The target is an HTH luxR-type domain-containing protein, or possibly one domain of it.

Target sequence: MTARPENCVDLSAVGDDDRKILNLLYAGFSDASIARRLGVGHRTVQRRVQRLMEQLRANGRVALGARAQELGLLRAMRPPYETGGHPLERTPSRNP

Starting binder sequence: HLMRRIIMMYLENQTYIFEEYMEKAKGASPEKRRKAMKEFMEDMMSNFNVFMQDMRGAAEILAAQ

Predicted starting complex, target first:
Amino acid sequence: MTARPENCVDLSAVGDDDRKILNLLYAGFSDASIARRLGVGHRTVQRRVQRLMEQLRANGRVALGARAQELGLLRAMRPPYETGGHPLERTPSRNP
Amino acid sequence: HLMRRIIMMYLENQTYIFEEYMEKAKGASPEKRRKAMKEFMEDMMSNFNVFMQDMRGAAEILAAQ
């Protein structure tokens, strides 16, 4: 009736802290790892992730990361940790 | 792969929740220990609910392929 999927996603409401969480989720970090890296409580991470799932209409944290990638919220610049520091790409061989 | 990632995230979160409980209960009074146990149980339930959400999302993703 008034539900318009494209208009239900307000990307301007996604702040810097939210983008950090989305990047870490996309990279495969657990809530515990995210909490540790951001210096916040585990429950705080879960609450923010739940809100992001609602805002981006994703069912679950893995879907949330994929959704954020589709919406361009995860700019493909360079990760904040080691990437080689040169214009070469490193593919982690540890992931299946 | 998707299922394994979800299971691994669940287990890592579960371990973290248990470790927090052990730290809070260490040398704690009976009242503080009871509170820590209650928080532990609540966090476990919340983690399980998120795990269920992850599984539902995985099913949705697989159905779209």
């Amino acid at each position: 009736m008034t539900a318009r999927p494209e208009n239900c996603v307000d990307l301007s409401a996604v702040g810097d802290d939210d983008r950090k969480i989305l990047n870490l989720l996309y990279a495969g970090f657990s809530d515990a790892s995210i909490a540790r890296r951001l210096g916040v409580g585990h429950r705080t991470v879960q609450r923010r992730v739940q809100r992001l799932m609602e805002q981006l209409r994703a069912n679950g944290r893995v879907a949330l990361g994929a959704r954020a990638q589709e919406l361009g919220l995860l700019r493909a610049m360079r990760p904040p940790y080691e990437t080689g520091g040169h214009p070469l790409e490193r593919t982690p061989s540890r992931n299946p | 792969h998707l299922m394994r990632r979800i299971i691994m995230m669940y287990l890592e979160n579960q371990t973290y929740i248990f470790e927090e409980y052990m730290e809070k209960a260490k040398g704690a009074s009976p009242e503080k220990r009871r509170k820590a146990m209650k928080e532990f149980m609540e966090d476990m339930m919340s983690n399980f609910n998120v795990f269920m959400q992850d599984m539902r999302g995985a099913a949705e993703i697989l159905a779209a392929q």

All structures and outcomes here are model predictions, not laboratory measurements.

## Mutant 1

The starting binder, the first baseline, has no reliably modelled position on the target. What happens with Y16F in its first helix and D54Y in its second?

The pair is computed to be unfavorable. The mutant cannot be placed reliably either, so contacts offer no explanation.

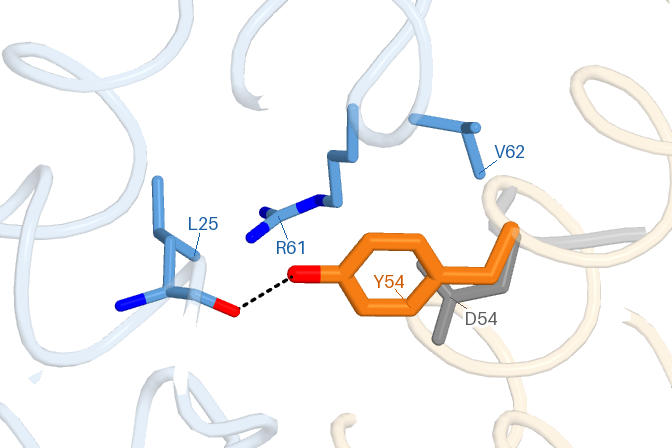
D54Y near target Leu25, Arg61 and Val62, with the old binder overlaid on the new pose (old side chain gray, new orange, target residues blue). Here and below, any dashes link polar atoms that lie close in one sampled model; the text counts only contacts that most of the models share.

## Mutant 2

How do S46G and D54N fare, at two second-helix positions without known contacts?

They are predicted to destabilize the complex, and placement remains uncertain. Glycine tends to loosen helices, which may contribute.

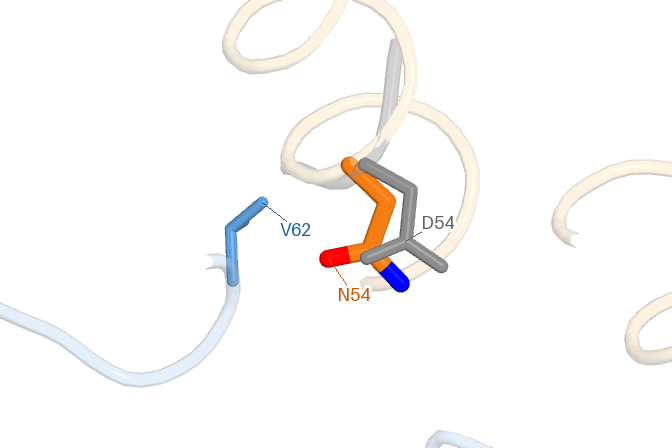
D54N near target Val62, with the old binder overlaid on the new pose.

## Mutant 3

What about Y16M with D54W, again replacing residues with no established partners?

This combination is computed to be unfavorable. The two hydrophobic side chains bring no dependable binding mode.

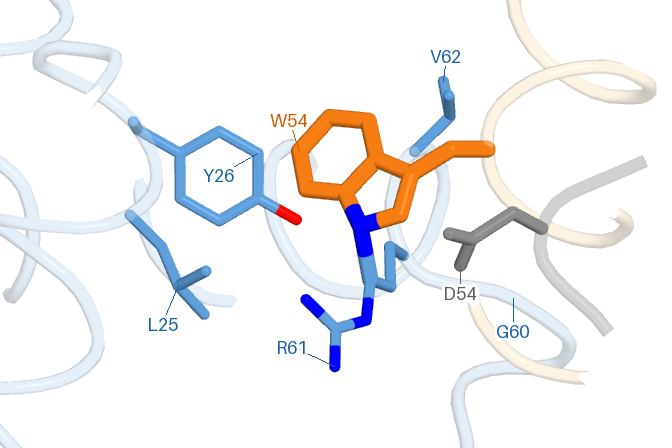
D54W near target Leu25, Tyr26, Gly60, Arg61 and Val62.

## Mutant 4

N13R adds a positive charge to the still unplaced binder, and D54Q removes a negative one. What follows?

The changes are predicted to destabilize the complex. With the pose unresolved, the cause is unclear.

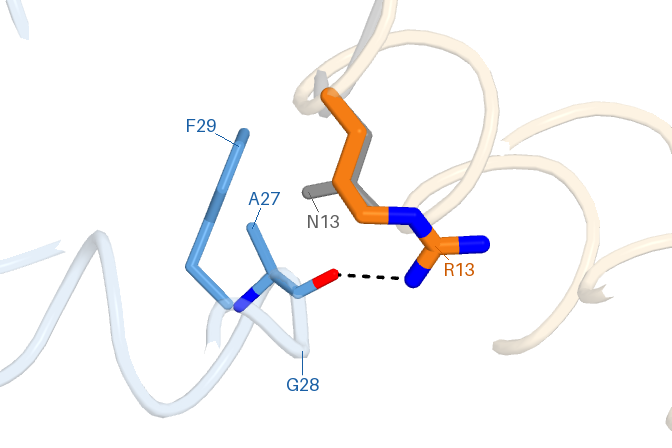
N13R near target Ala27, Gly28 and Phe29, with the old binder overlaid on the new pose.

## Mutant 5

Neither Asp43 nor Val50, in the binder's second helix, has defined contacts. What do D43H and V50M do?

They are predicted to stabilize the complex greatly, and this mutant becomes the baseline. The binder now has a credible pose. Its His43 hydrogen-bonds to target His42 and rests against His42 and Arg43, while its Met50 lies against target Gln46, Val49, Met53 and Arg61. Methionine's long, flexible chain plausibly fits this partly hydrophobic patch, though either change could be responsible.

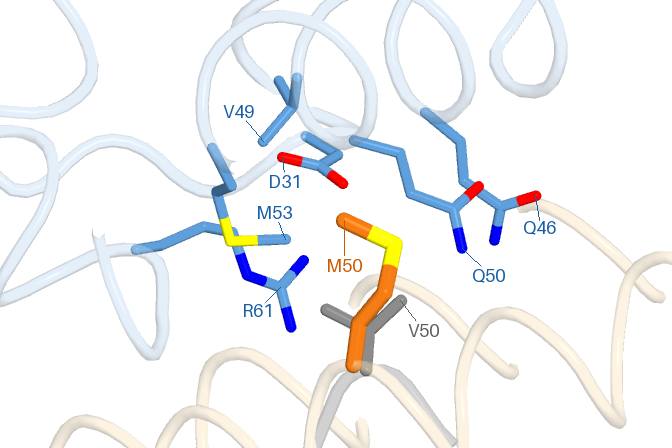
V50M among target Asp31, Gln46, Val49, Gln50, Met53 and Arg61.

## Mutant 6

Binder Glu39 grazes target Arg43, and binder His43 engages target His42 and Arg43. What comes of E39W with H43Y?

The result is computed to be strongly unfavorable, and the reliable pose disappears. Two bulky rings may crowd this site.

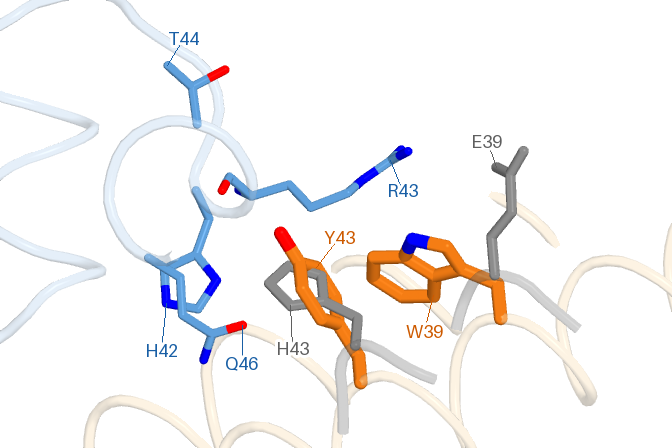
H43Y and E39W near target His42, Arg43, Thr44 and Gln46.

## Mutant 7

In the binder's first helix, Arg5 brushes target Ala27 and Gly28, and Ile6 leans on target Val62. How do R5K and I6L compare?

Together they are predicted to stabilize the complex, giving a new baseline. Lys5 has no lasting contact, while Leu6 reaches target Arg61 as well as Val62. Binder Met9 takes over from Met50 against Arg61, binder Glu12 gains a salt bridge to target Arg36, and binder Gln53 hydrogen-bonds to target Asn59. A small resettling of the helices may explain the gain.

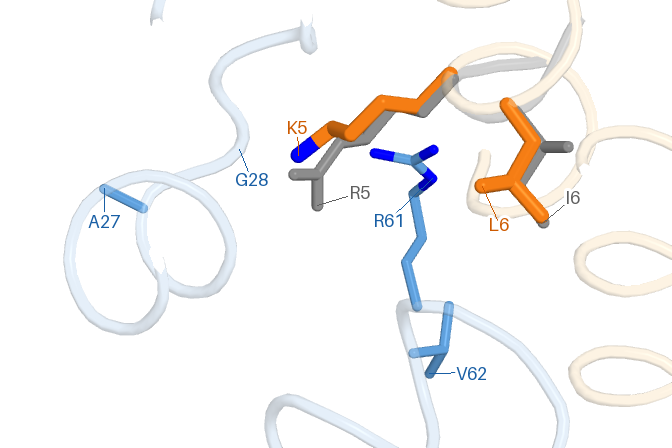
I6L and R5K near target Ala27, Gly28, Arg61 and Val62.

## Mutant 8

Binder His43 sits against target His42 and Arg43, and binder Gly57 skims target Asn59. What is the effect of H43Q with G57T?

A large destabilization of the complex is predicted. Yet Gln43 hydrogen-bonds to target His42, Arg43 and Gln46, and Thr57 to the backbone of Asn59. The cost may lie in the binder's first helix, where Leu6 and Met9 leave target Arg61 and Asn13 loses its hydrogen bond to target His42.

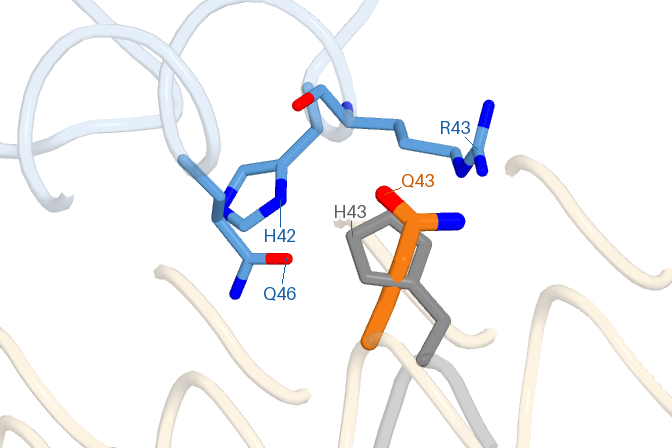
H43Q beside target His42, Arg43 and Gln46.

## Mutant 9

Binder Glu12 hydrogen-bonds to target Ser30 and Ser33, touches Ala32 and pairs with Arg36. Binder Lys24 sits near the like-charged target Arg43. How do E12A and K24Q fare?

They are computed to be unfavorable. Neither new residue keeps a steady contact. Losing the glutamate's polar network probably outweighs any relief from repulsion.

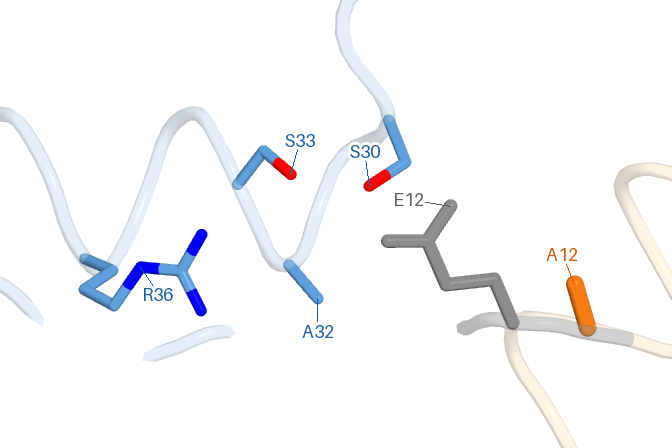
E12A near target Ser30, Ala32, Ser33 and Arg36.

## Mutant 10

E12M replaces that same networked glutamate, and I61F replaces a binder residue lying against target Val62 and Ala63. What results?

This mutant is predicted to destabilize the complex. Met12 only grazes target Ser30, and Phe61 retains just Val62. Methionine has roughly glutamate's reach but cannot form its salt bridge, suggesting that position 12 needs the acidic group.

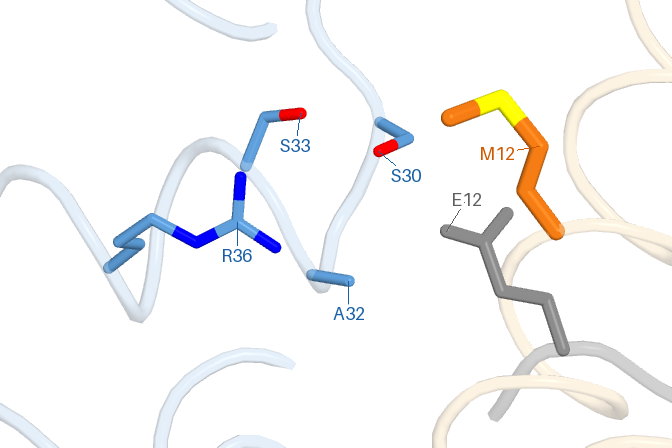
E12M near target Ser30, Ala32, Ser33 and Arg36.

## Mutant 11

Binder Asn13 hydrogen-bonds to target His42 and the backbone of Asp31 and Ala32, while binder Ile17 rests on His42. What do N13E and I17T do?

The computed effect is strongly unfavorable. Glu13 gains a salt bridge to target Arg61 but sits near the like-charged Asp31 and gives up Ala32 and His42. Thr17 hardly reaches His42. A longer side chain at 13 and a smaller one at 17 seem to loosen the hold on that histidine.

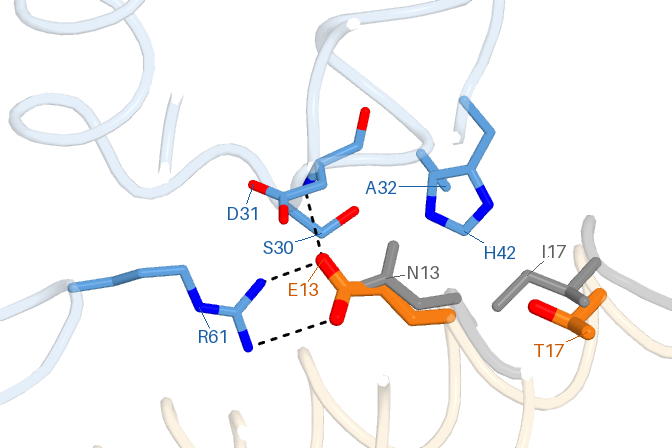
N13E and I17T near target Ser30, Asp31, Ala32, His42 and Arg61.

## Mutant 12

Binder Glu20 hydrogen-bonds to the backbone of target His42, and binder Lys24 lies near target Arg43. How does the complex respond to E20M and K24I?

It is predicted to be greatly destabilized. Neither hydrophobic replacement finds a steady partner, and binder Gln53 loses target Asn59. This polar edge apparently offers them little to cover.

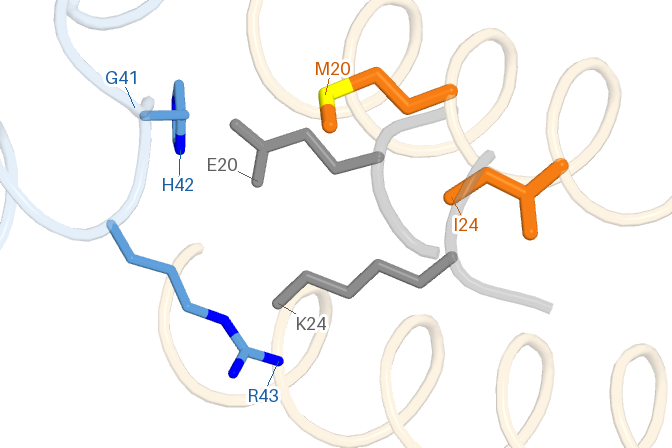
E20M and K24I near target Gly41, His42 and Arg43.

## Mutant 13

Binder Leu6 contacts target Arg61 and Val62, and binder Glu20 meets the backbone of target His42. What happens with L6R and E20Q?

The pair is computed to be highly unfavorable, leaving no trustworthy pose. An arginine beside target Arg61 could be repelled, although E20Q may share the blame.

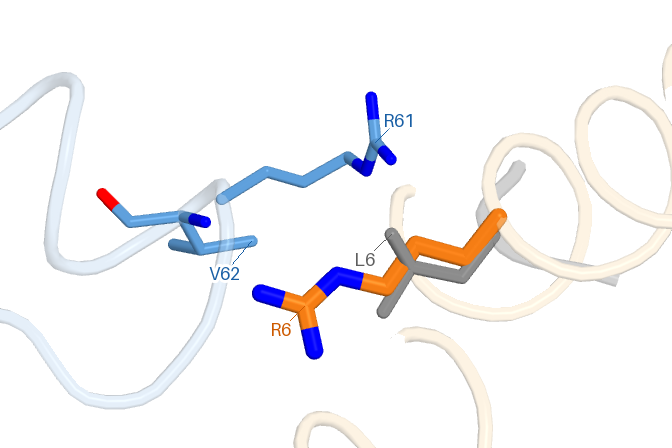
L6R near target Arg61 and Val62, with the mutant overlaid on the earlier design's pose.

## Mutant 14

Binder Asp54 grips target Arg61 through a salt bridge and a hydrogen bond to its backbone, while binder His43 adjoins target His42 and Arg43. What follows from H43T and D54P?

These changes are predicted to destabilize the complex severely, and the binder can no longer be placed reliably. Proline removes the charge and likely distorts the helix, while threonine lacks histidine's reach.

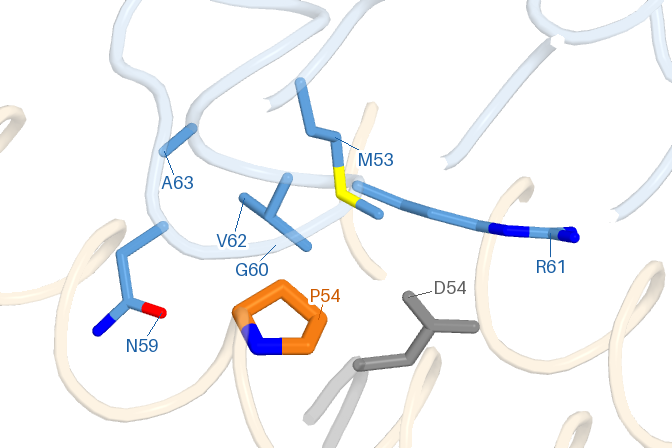
D54P near target Met53, Asn59, Gly60, Arg61, Val62 and Ala63.

## Mutant 15

Binder Tyr16 lies across target Ala32, Arg36 and His42, and binder Ile61 touches target Val62 and Ala63. What about Y16S with I61F?

The combination is computed to be favorable and becomes the baseline. Ser16 hydrogen-bonds to target His42, while binder Asn13 and His43 lose their hydrogen bonds to it. Phe61 contacts target Val62, and binder Glu12 settles against target Ser30. The contacts do not clearly explain the gain. I61F also appeared in the unfavorable mutant 10, where losing Glu12 could have masked a benefit.

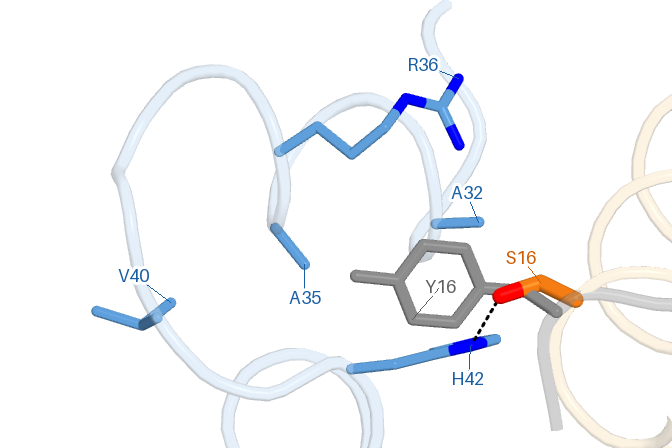
Y16S near target Ala32, Ala35, Arg36, Val40 and His42.

## Mutant 16

Binder Asn13 touches target Asp31 and His42 and hydrogen-bonds to the backbone of Asp31 and Ala32. Binder Ser16 hydrogen-bonds to His42. How do N13D and S16Y fare?

Predicted stability is essentially unchanged, so the baseline stays. Asp13 keeps the backbone bonds and adds one to target His42, despite the nearby negative charge of Asp31. Tyr16 again covers Ala32 and His42. Unless the changes offset each other, serine is not essential at 16, and length may matter more than charge at 13.

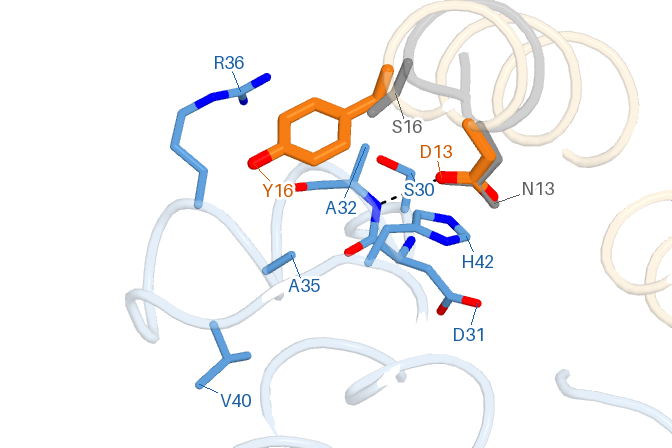
N13D and S16Y near target Ser30, Asp31, Ala32, Ala35, Arg36, Val40 and His42.

## What the target wants

The best design is mutant 15, which carries R5K, I6L, Y16S, D43H, V50M and I61F. It has a confidently modelled interface and is predicted to form a far more stable complex than the starting binder.

Final binder sequence: HLMRKLIMMYLENQTSIFEEYMEKAKGASPEKRRKAMKEFMEHMMSNFNMFMQDMRGAAEFLAAQ

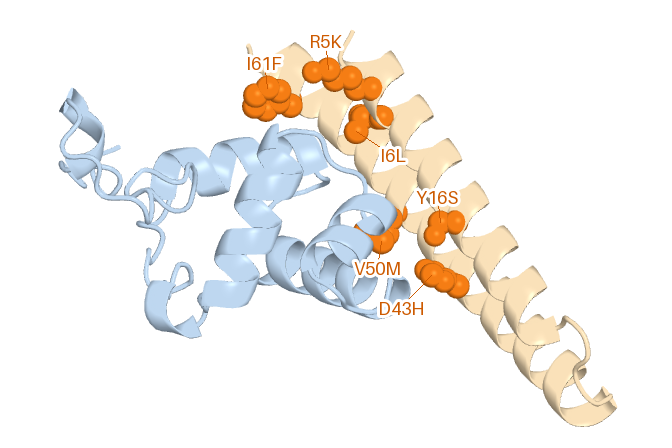
The final complex, with the target pale blue, the binder pale orange and side chains that differ from the start as orange spheres.

Every mutant combined two changes, so preferences at single positions are inferences. On the binder's first helix, the predictions favor an acidic residue at 12 for target Ser30, Ser33 and Arg36, and a short asparagine or aspartate at 13 for the backbone of target Asp31 and Ala32. Target His42 is best surrounded by serine or tyrosine at binder position 16, isoleucine at 17 and histidine at 43.

On the second helix, they favor methionine at 50 against target Gln46, Val49 and Gln50, and aspartate at 54 paired with target Arg61. Binder Gln53 and Glu60 supply hydrogen bonds to target Asn59. Hydrophobic binder residues complete the interface, with Leu2 and Phe61 on target Val62 and Met9 on target Ser30 and Arg61.

The predictions argue against nonpolar replacements for binder Glu12 or Glu20, a longer side chain at 13, arginine at 6, proline at 54 and replacing His43. They also give little reason to add hydrogen bonds in one place at the expense of established contacts elsewhere.